Scientist: The target is an HTH luxR-type domain-containing protein from Actinoplanes.

Target sequence: MQLFAVEMCFSPDENMRRRCQSAHRDYWQALADRGVLMGGGLWPDGNGGLLVCRAADEQAVWALVRADPYAVGGVITEVQVRRWNILMGERLMDTPDRPPTTVTAPEPTPAPGEWALTPHEHRIAHLVLDGRTNREIATHLHVSSRAVELHLTSMYRKLGIARRAQLARALTLSPLAA

Starting minibinder: MIEFELEPVPGAPYPIGIVGYNPDGSVPASWMIFAKSEAEAERRYRRVRRRLERRYPDDEFRRLDRSELN

Co-folded model of the target and the binder:
């Protein structure tokens, strides 16, 4: 399960917004009660908002958005979805007054030094900096392109970056690259 | 199952999806555009696509149809 930042823009058509508003609120509240919506709110101008969703992948998030009464009713005009790694303020993940019950072991918070790139991640990082595509890296390492994507996602998380262009600078500035 | 995607419904949204790709093939973000009509969705898609290409000149963008947004 992963977290996603979902930013919504609303149509200025207030008639349709008023018509759908209760259903929209009930929809996302039910998802919050199920632990799918971790938090959500409106921008101060009321013309959009930000939701943080827990889902298996991006396609699961798109399915949630398409089922939103605001999407069905034409209130939403644009949605942006980005994978989101919470690093600080983790109280959004856990209720302060009632700890969640999980049926699976939670992943531990990495200790200092556990964020170091593995030898495999170093190898992938060098291939990325050499300008190789994911497919070329996958072929070189005898793994699937999906495996390369997962390693890049993990490496970017360890380095606190979101994009390939940030990798060279991150490796220069990070003690994890030693 | 509802046949929502096969027959247009008056007033129903027309979704268009966009997936952005870094040069290394990883996906930093995606977008969904909704509109009341196909013509409006196409106009909004072109506006958003131009904005994204301007902001992320090294990225590739792939348009998704309705069947790919499930």

Colleague: All structures and binding effects here are computed estimates that only experiments could confirm.

Scientist: The binder's Arg51, in a helix, and Asp59, in a loop, form salt bridges with the target's Glu78 and Arg163. Arginine 51 to lysine with aspartate 59 to glutamate: predicted gain, loss, or wash?

Colleague: Loss, with no reliable pose. Both charges are preserved, so side-chain geometry may matter, but either substitution could be responsible.

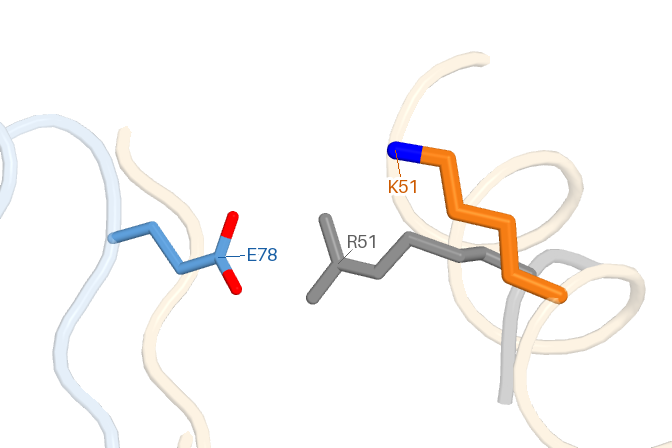
Arginine 51 to lysine beside the target's Glu78, overlaid on the earlier pose, with the old side chain gray, the new orange and target residues blue. The close-ups each come from a single predicted structure, whose polar contacts are dashed; a bond that most other predictions lack is treated as absent in the text.

Scientist: Ser30, on the binder's second strand, hydrogen-bonds to the target's Glu58 and Trp62 and pairs backbones with Val81. Should we expect serine 30 to leucine to improve binding?

Colleague: No, expect a decline, and the placement becomes uncertain. Leucine probably adds unwelcome bulk while removing a useful hydroxyl.

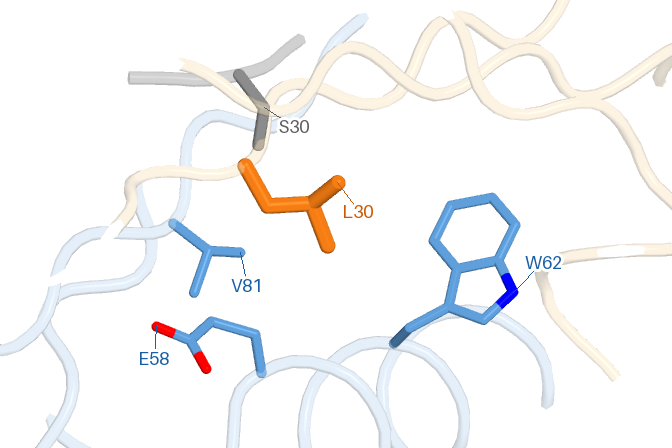
Serine 30 to leucine near the target's Glu58, Trp62 and Val81.

Scientist: Phe34, on that strand, rests against the target's Val65, Ala71 and Ile76 and pairs backbones with Thr77. Is phenylalanine 34 to arginine predicted to be favourable?

Colleague: No, strongly unfavourable, and no dependable pose emerges. That hydrophobic patch likely accommodates a charge poorly.

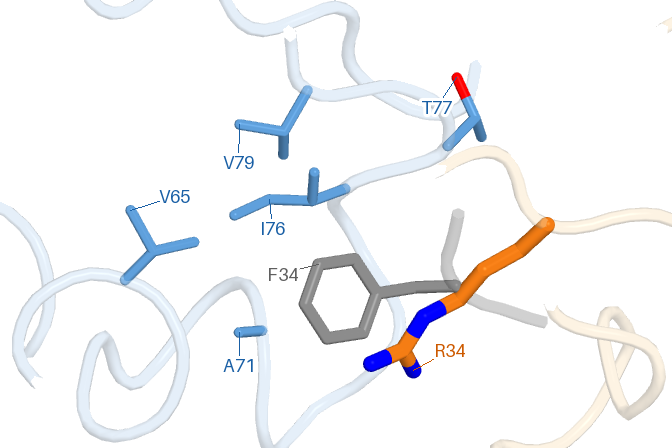
Phenylalanine 34 to arginine among the target's Val65, Ala71, Ile76, Thr77 and Val79.

Scientist: The binder's loop residue Glu5 has no lasting target contact. True or false: glutamate 5 to proline weakens predicted binding.

Colleague: False, it strengthens it, and this becomes the running best. The pose shifts, and Pro5 lies against the target's Trp62 and Arg66. The binder's Phe4, Val9 and Pro10 gain contacts, while Pro13, Ser30 and Phe34 each lose one. Proline may stiffen the loop into a shape that fits.

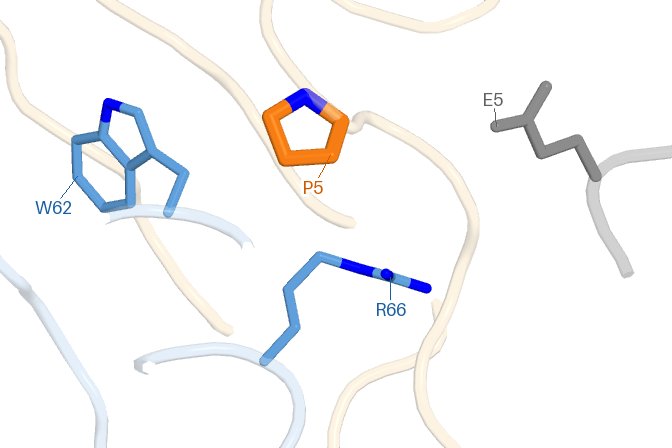
Glutamate 5 to proline by the target's Trp62 and Arg66, with the old binder overlaid on the new pose.

Scientist: The binder's Val9, in the same loop, now leans on the target's Arg66. Valine 9 to proline: gain, loss, or wash?

Colleague: A large predicted loss, without a trustworthy pose. Proline restricts the backbone and removes its amide hydrogen, which this part of the loop may not tolerate.

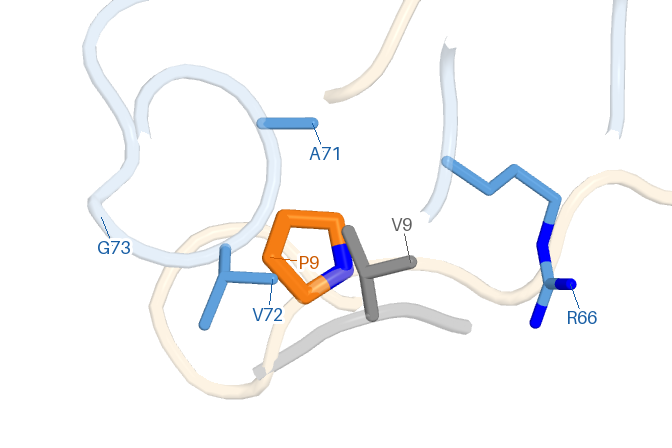
Valine 9 to proline, overlaid on the earlier pose, near the target's Arg66, Ala71, Val72 and Gly73.

Scientist: The binder's Phe4 sits against the target's Trp62. If we introduce phenylalanine 4 to lysine, should we expect improvement?

Colleague: No, expect a decline. Lys4 finds no stable contact, the pose moves, and the binder's Pro5 and Val9 lose their packing, although other residues gain some. A hydrophobic side chain here probably holds the loop against the tryptophan.

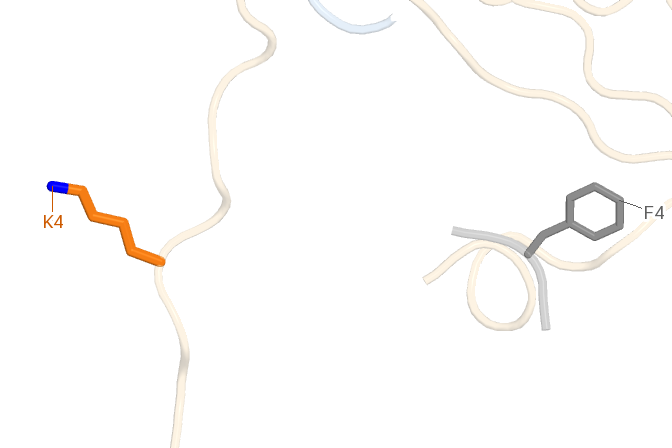
Phenylalanine 4 to lysine, with the old binder overlaid on the new pose and no target residue close enough to draw.

Scientist: The binder's loop residue Glu7 grazes the target's Arg66, and its strand residue Pro28 grazes Arg82 and Arg83. Is glutamate 7 to aspartate with proline 28 to alanine favourable?

Colleague: Neutral in the prediction, so neither is kept. Asp7 makes a backbone hydrogen bond to Arg66, and Ala28 only brushes Arg82. With the charge preserved and the contacts light, little seems at stake.

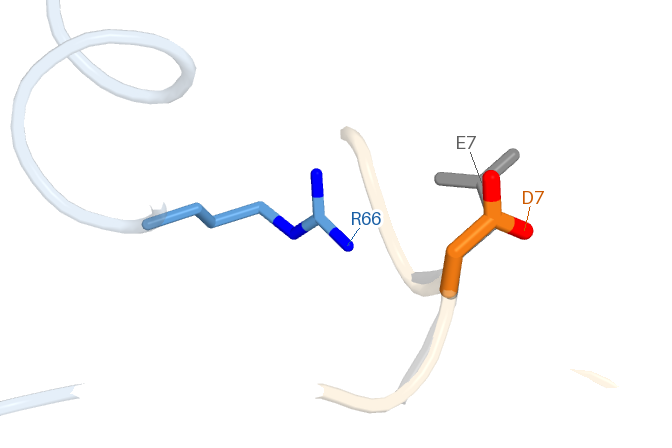
Glutamate 7 to aspartate beside the target's Arg66.

Scientist: Back to the binder's Phe4, on the target's Trp62. True or false: phenylalanine 4 to leucine weakens binding.

Colleague: False; predicted binding barely shifts, and the running best stands. Leu4 still covers Trp62, while the binder's Ile2 gains a contact and Pro5 loses one. Taken with the lysine result, this suggests hydrophobicity matters more than aromaticity.

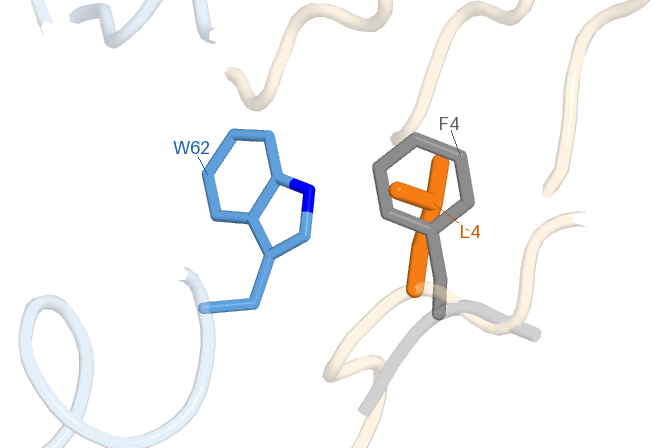
Phenylalanine 4 to leucine against the target's Trp62.

Scientist: The binder's Ala29 touches the target's Arg82, its Met32 touches Trp62 and pairs backbones with Val79, and its Lys36 touches Met16 and Gly74. Alanine 29 to leucine, methionine 32 to aspartate and lysine 36 to phenylalanine: gain, loss, or wash?

Colleague: A large predicted loss, with no credible placement. A short, charged aspartate may suit both the strand and Trp62 poorly, but the other substitutions could contribute too.

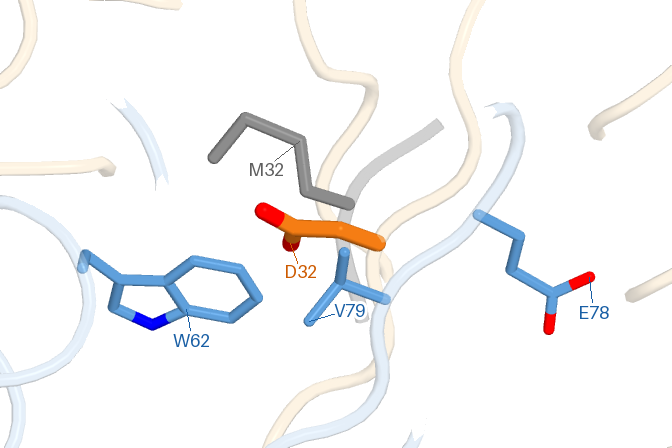
Methionine 32 to aspartate, overlaid on the earlier pose, near the target's Trp62, Glu78 and Val79.

Scientist: Glu3, in the binder's opening loop, only skims the target's Gln59. Should we expect glutamate 3 to arginine to help?

Colleague: No, expect no meaningful change, and it isn't kept. Arg3 skims Gln59 too. Tolerating a charge reversal suggests this side chain contributes little.

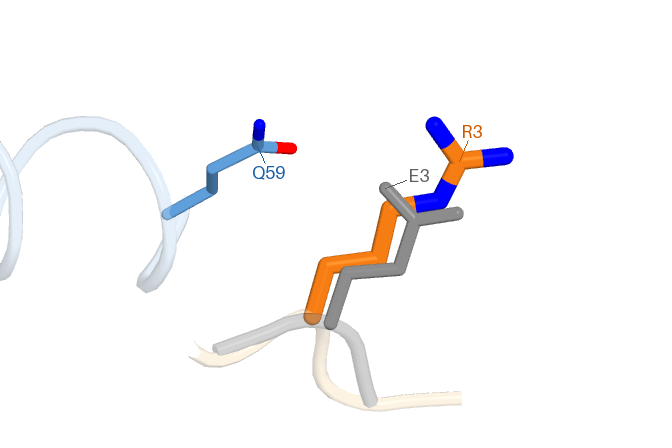
Glutamate 3 to arginine near the target's Gln59.

Scientist: The binder's Pro28 lightly touches the target's Arg82 and Arg83, and its Ser30 bonds to Glu58 and the Val81 backbone. Is proline 28 to alanine with serine 30 to valine favourable?

Colleague: No, it's predicted to be unfavourable. Ala28 brushes Arg82. Val30 keeps the backbone pairing and packs against Glu58 and Trp62, but loses the hydrogen bond to Glu58. Since Ala28 appeared in a neutral step, the missing hydroxyl is the likelier cause.

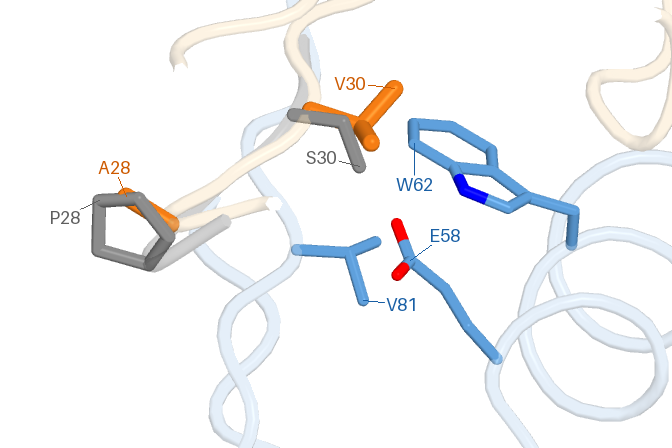
Serine 30 to valine and proline 28 to alanine, with the target's Glu58, Trp62 and Val81.

Scientist: The binder's Glu7 and Ile33 graze the target's Arg66 and Thr77, and its loop residue Gly11 pairs backbones with Val72. True or false: glutamate 7 to alanine, glycine 11 to glutamate and isoleucine 33 to leucine together weaken binding.

Colleague: True, it's modelled as weaker. Leu33 reaches the target's Glu78, but Ala7 loses contact and Glu11 loses the backbone bond. The pose shifts, costing the binder's Pro5, Val9 and Lys36 a contact each. Glycine's flexibility may permit that bond, though this step doesn't isolate it.

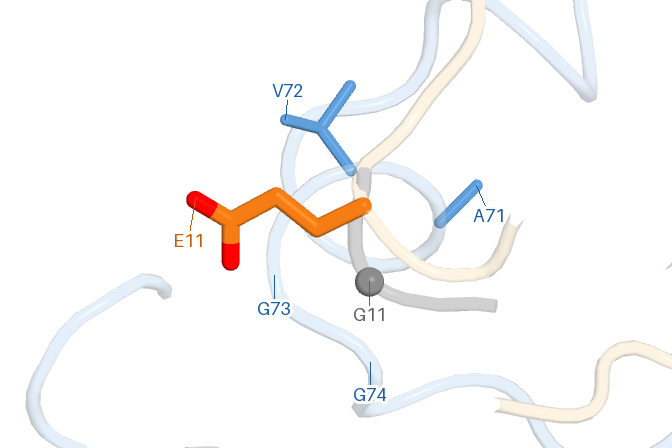
Glycine 11 to glutamate by the target's Ala71, Val72, Gly73 and Gly74.

Scientist: The binder's Glu3 and Glu7 make glancing contact with the target's Gln59 and Arg66. Glutamate 3 to glutamine with glutamate 7 to aspartate: gain, loss, or wash?

Colleague: A predicted wash, so the running best is unchanged. Gln3 stays marginal, and Asp7 again makes a backbone hydrogen bond to Arg66, apparently worth little.

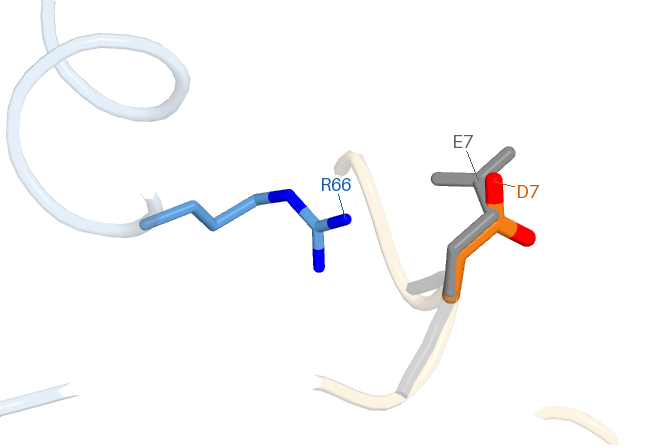
Glutamate 7 to aspartate next to the target's Arg66.

Scientist: The binder's Pro28 still hardly meets the target's Arg82 and Arg83. Should we expect improvement from proline 28 to leucine?

Colleague: Yes, improvement is expected, and it's the new running best. Leu28 makes a backbone hydrogen bond to Arg82. Alanine didn't, so removing proline seems insufficient; leucine may better favour an extended strand.

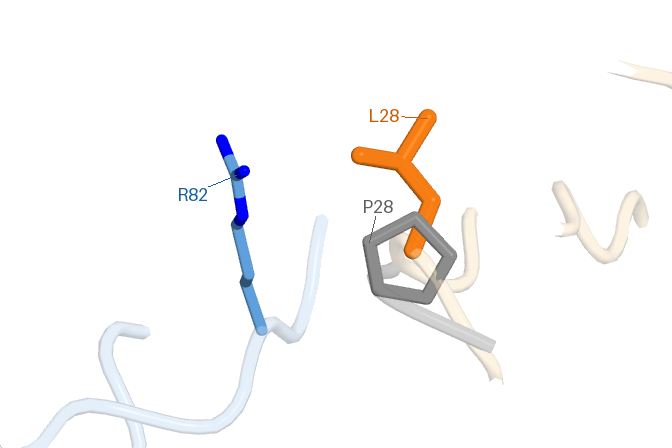
Proline 28 to leucine beside the target's Arg82.

Scientist: The binder's Val9 touches the target's Arg66, its Ala12 grazes Ala71, and its Met32 lies on Trp62 while pairing with Val79. Is valine 9 to leucine, with alanine 12 to asparagine and methionine 32 to glutamine, favourable?

Colleague: Yes, it's predicted to be favourable, and all three carry forward. Leu9 spans Arg66 and Ala71, Asn12 stays peripheral, and Gln32 keeps methionine's contacts. The binder's Glu7 gains a salt bridge with Arg66, its Ser30 bonds to Trp62, and its Phe34 regains Ala71, while Lys36 leaves Gly74. Leucine's reach may help, but the credit can't be divided.

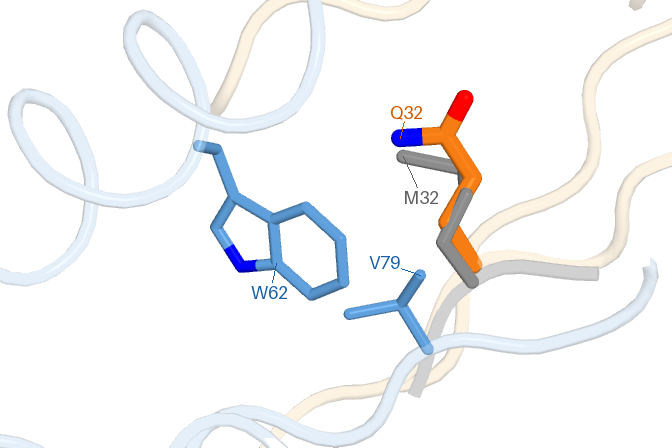
Methionine 32 to glutamine by the target's Trp62 and Val79.

Scientist: The binder's Ser30 now bonds to and packs against the target's Trp62 and pairs with Val81, while its Asp59 has no persistent contact. True or false: serine 30 to threonine with aspartate 59 to alanine weakens binding.

Colleague: False, predicted binding strengthens, and both join the running best. Thr30 keeps serine's contacts and adds a hydrogen bond to Val81's backbone; Ala59 makes no steady contact. The binder's Glu3, Ala29 and Lys36 gain contacts too. Threonine plausibly helps by combining a hydroxyl with strand-friendly branching, though it isn't tested alone.

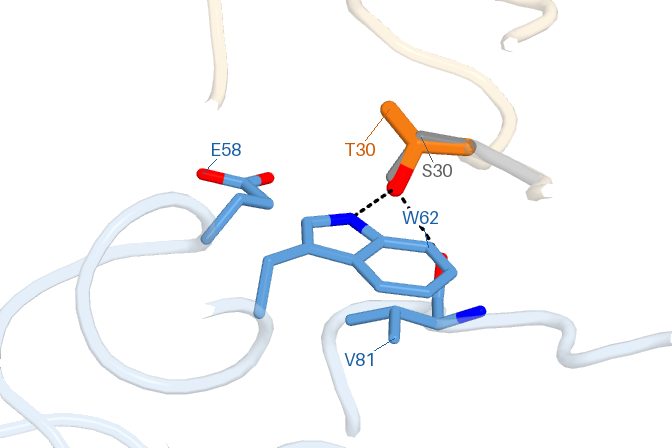
Serine 30 to threonine among the target's Glu58, Trp62 and Val81.

Scientist: The binder's Asn12 grazes the target's Ala71, and its Gln32 rests on Trp62 and pairs with Val79. Asparagine 12 to glutamate with glutamine 32 to glutamate: gain, loss, or wash?

Colleague: A large predicted loss. Glu12 packs against the target's Gly74, and Glu32 keeps its contacts and adds a salt bridge with Arg66. But the binder's Glu7 loses its own bridge to that arginine, and Phe34 and Lys36 lose packing despite new hydrogen bonds elsewhere. The acids may compete for Arg66, or partly burying a charge may be costly; either substitution could be responsible.

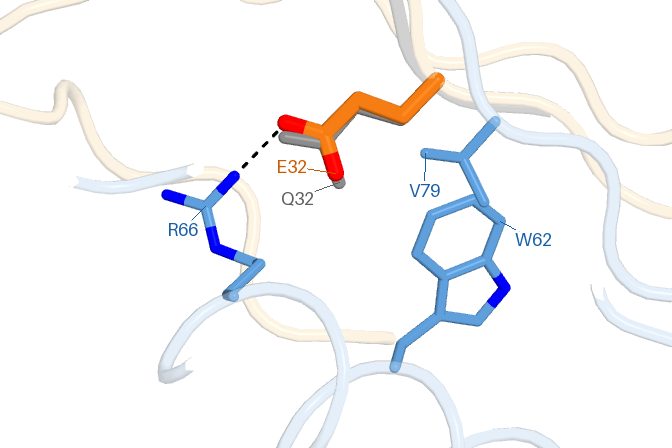
Glutamine 32 to glutamate near the target's Trp62, Arg66 and Val79.

Scientist: Which design comes out best overall?

Colleague: The one carrying Pro5, Leu9, Asn12, Leu28, Thr30, Gln32 and Ala59. It's predicted to bind far better than the start, with a confidently modelled interface.

Its sequence: MIEFPLEPLPGNPYPIGIVGYNPDGSVLATWQIFAKSEAEAERRYRRVRRRLERRYPDAEFRRLDRSELN

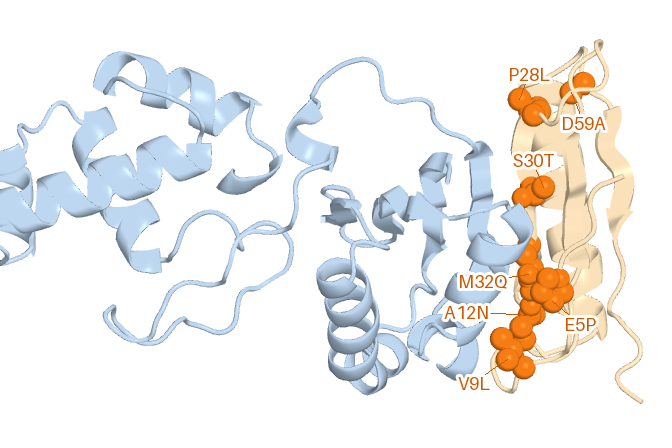
The final complex, with the target pale blue, the binder pale orange and side chains that differ from the start as orange spheres.

Scientist: So what does this target want from a binder?

Colleague: The predictions favour a strand whose positions 30, 32 and 34 pair backbones with the target's Val81, Val79 and Thr77. Along it, they favour leucine at 28, a small hydroxyl side chain at 30, uncharged methionine or glutamine at 32 against Trp62, and phenylalanine at 34 on the hydrophobic patch. The binder's Arg51 keeps a salt bridge with the target's Glu78.

In the binder's opening loop, they favour a hydrophobic residue at 4, proline at 5, an acid at 7 near the target's Arg66, leucine or valine at 9, and probably glycine at 11. Position 3 is permissive.

They disfavour lysine at 4, proline at 9, arginine at 34 and purely hydrophobic side chains at 30. Acids at 32 also look risky, although they appear only alongside other substitutions.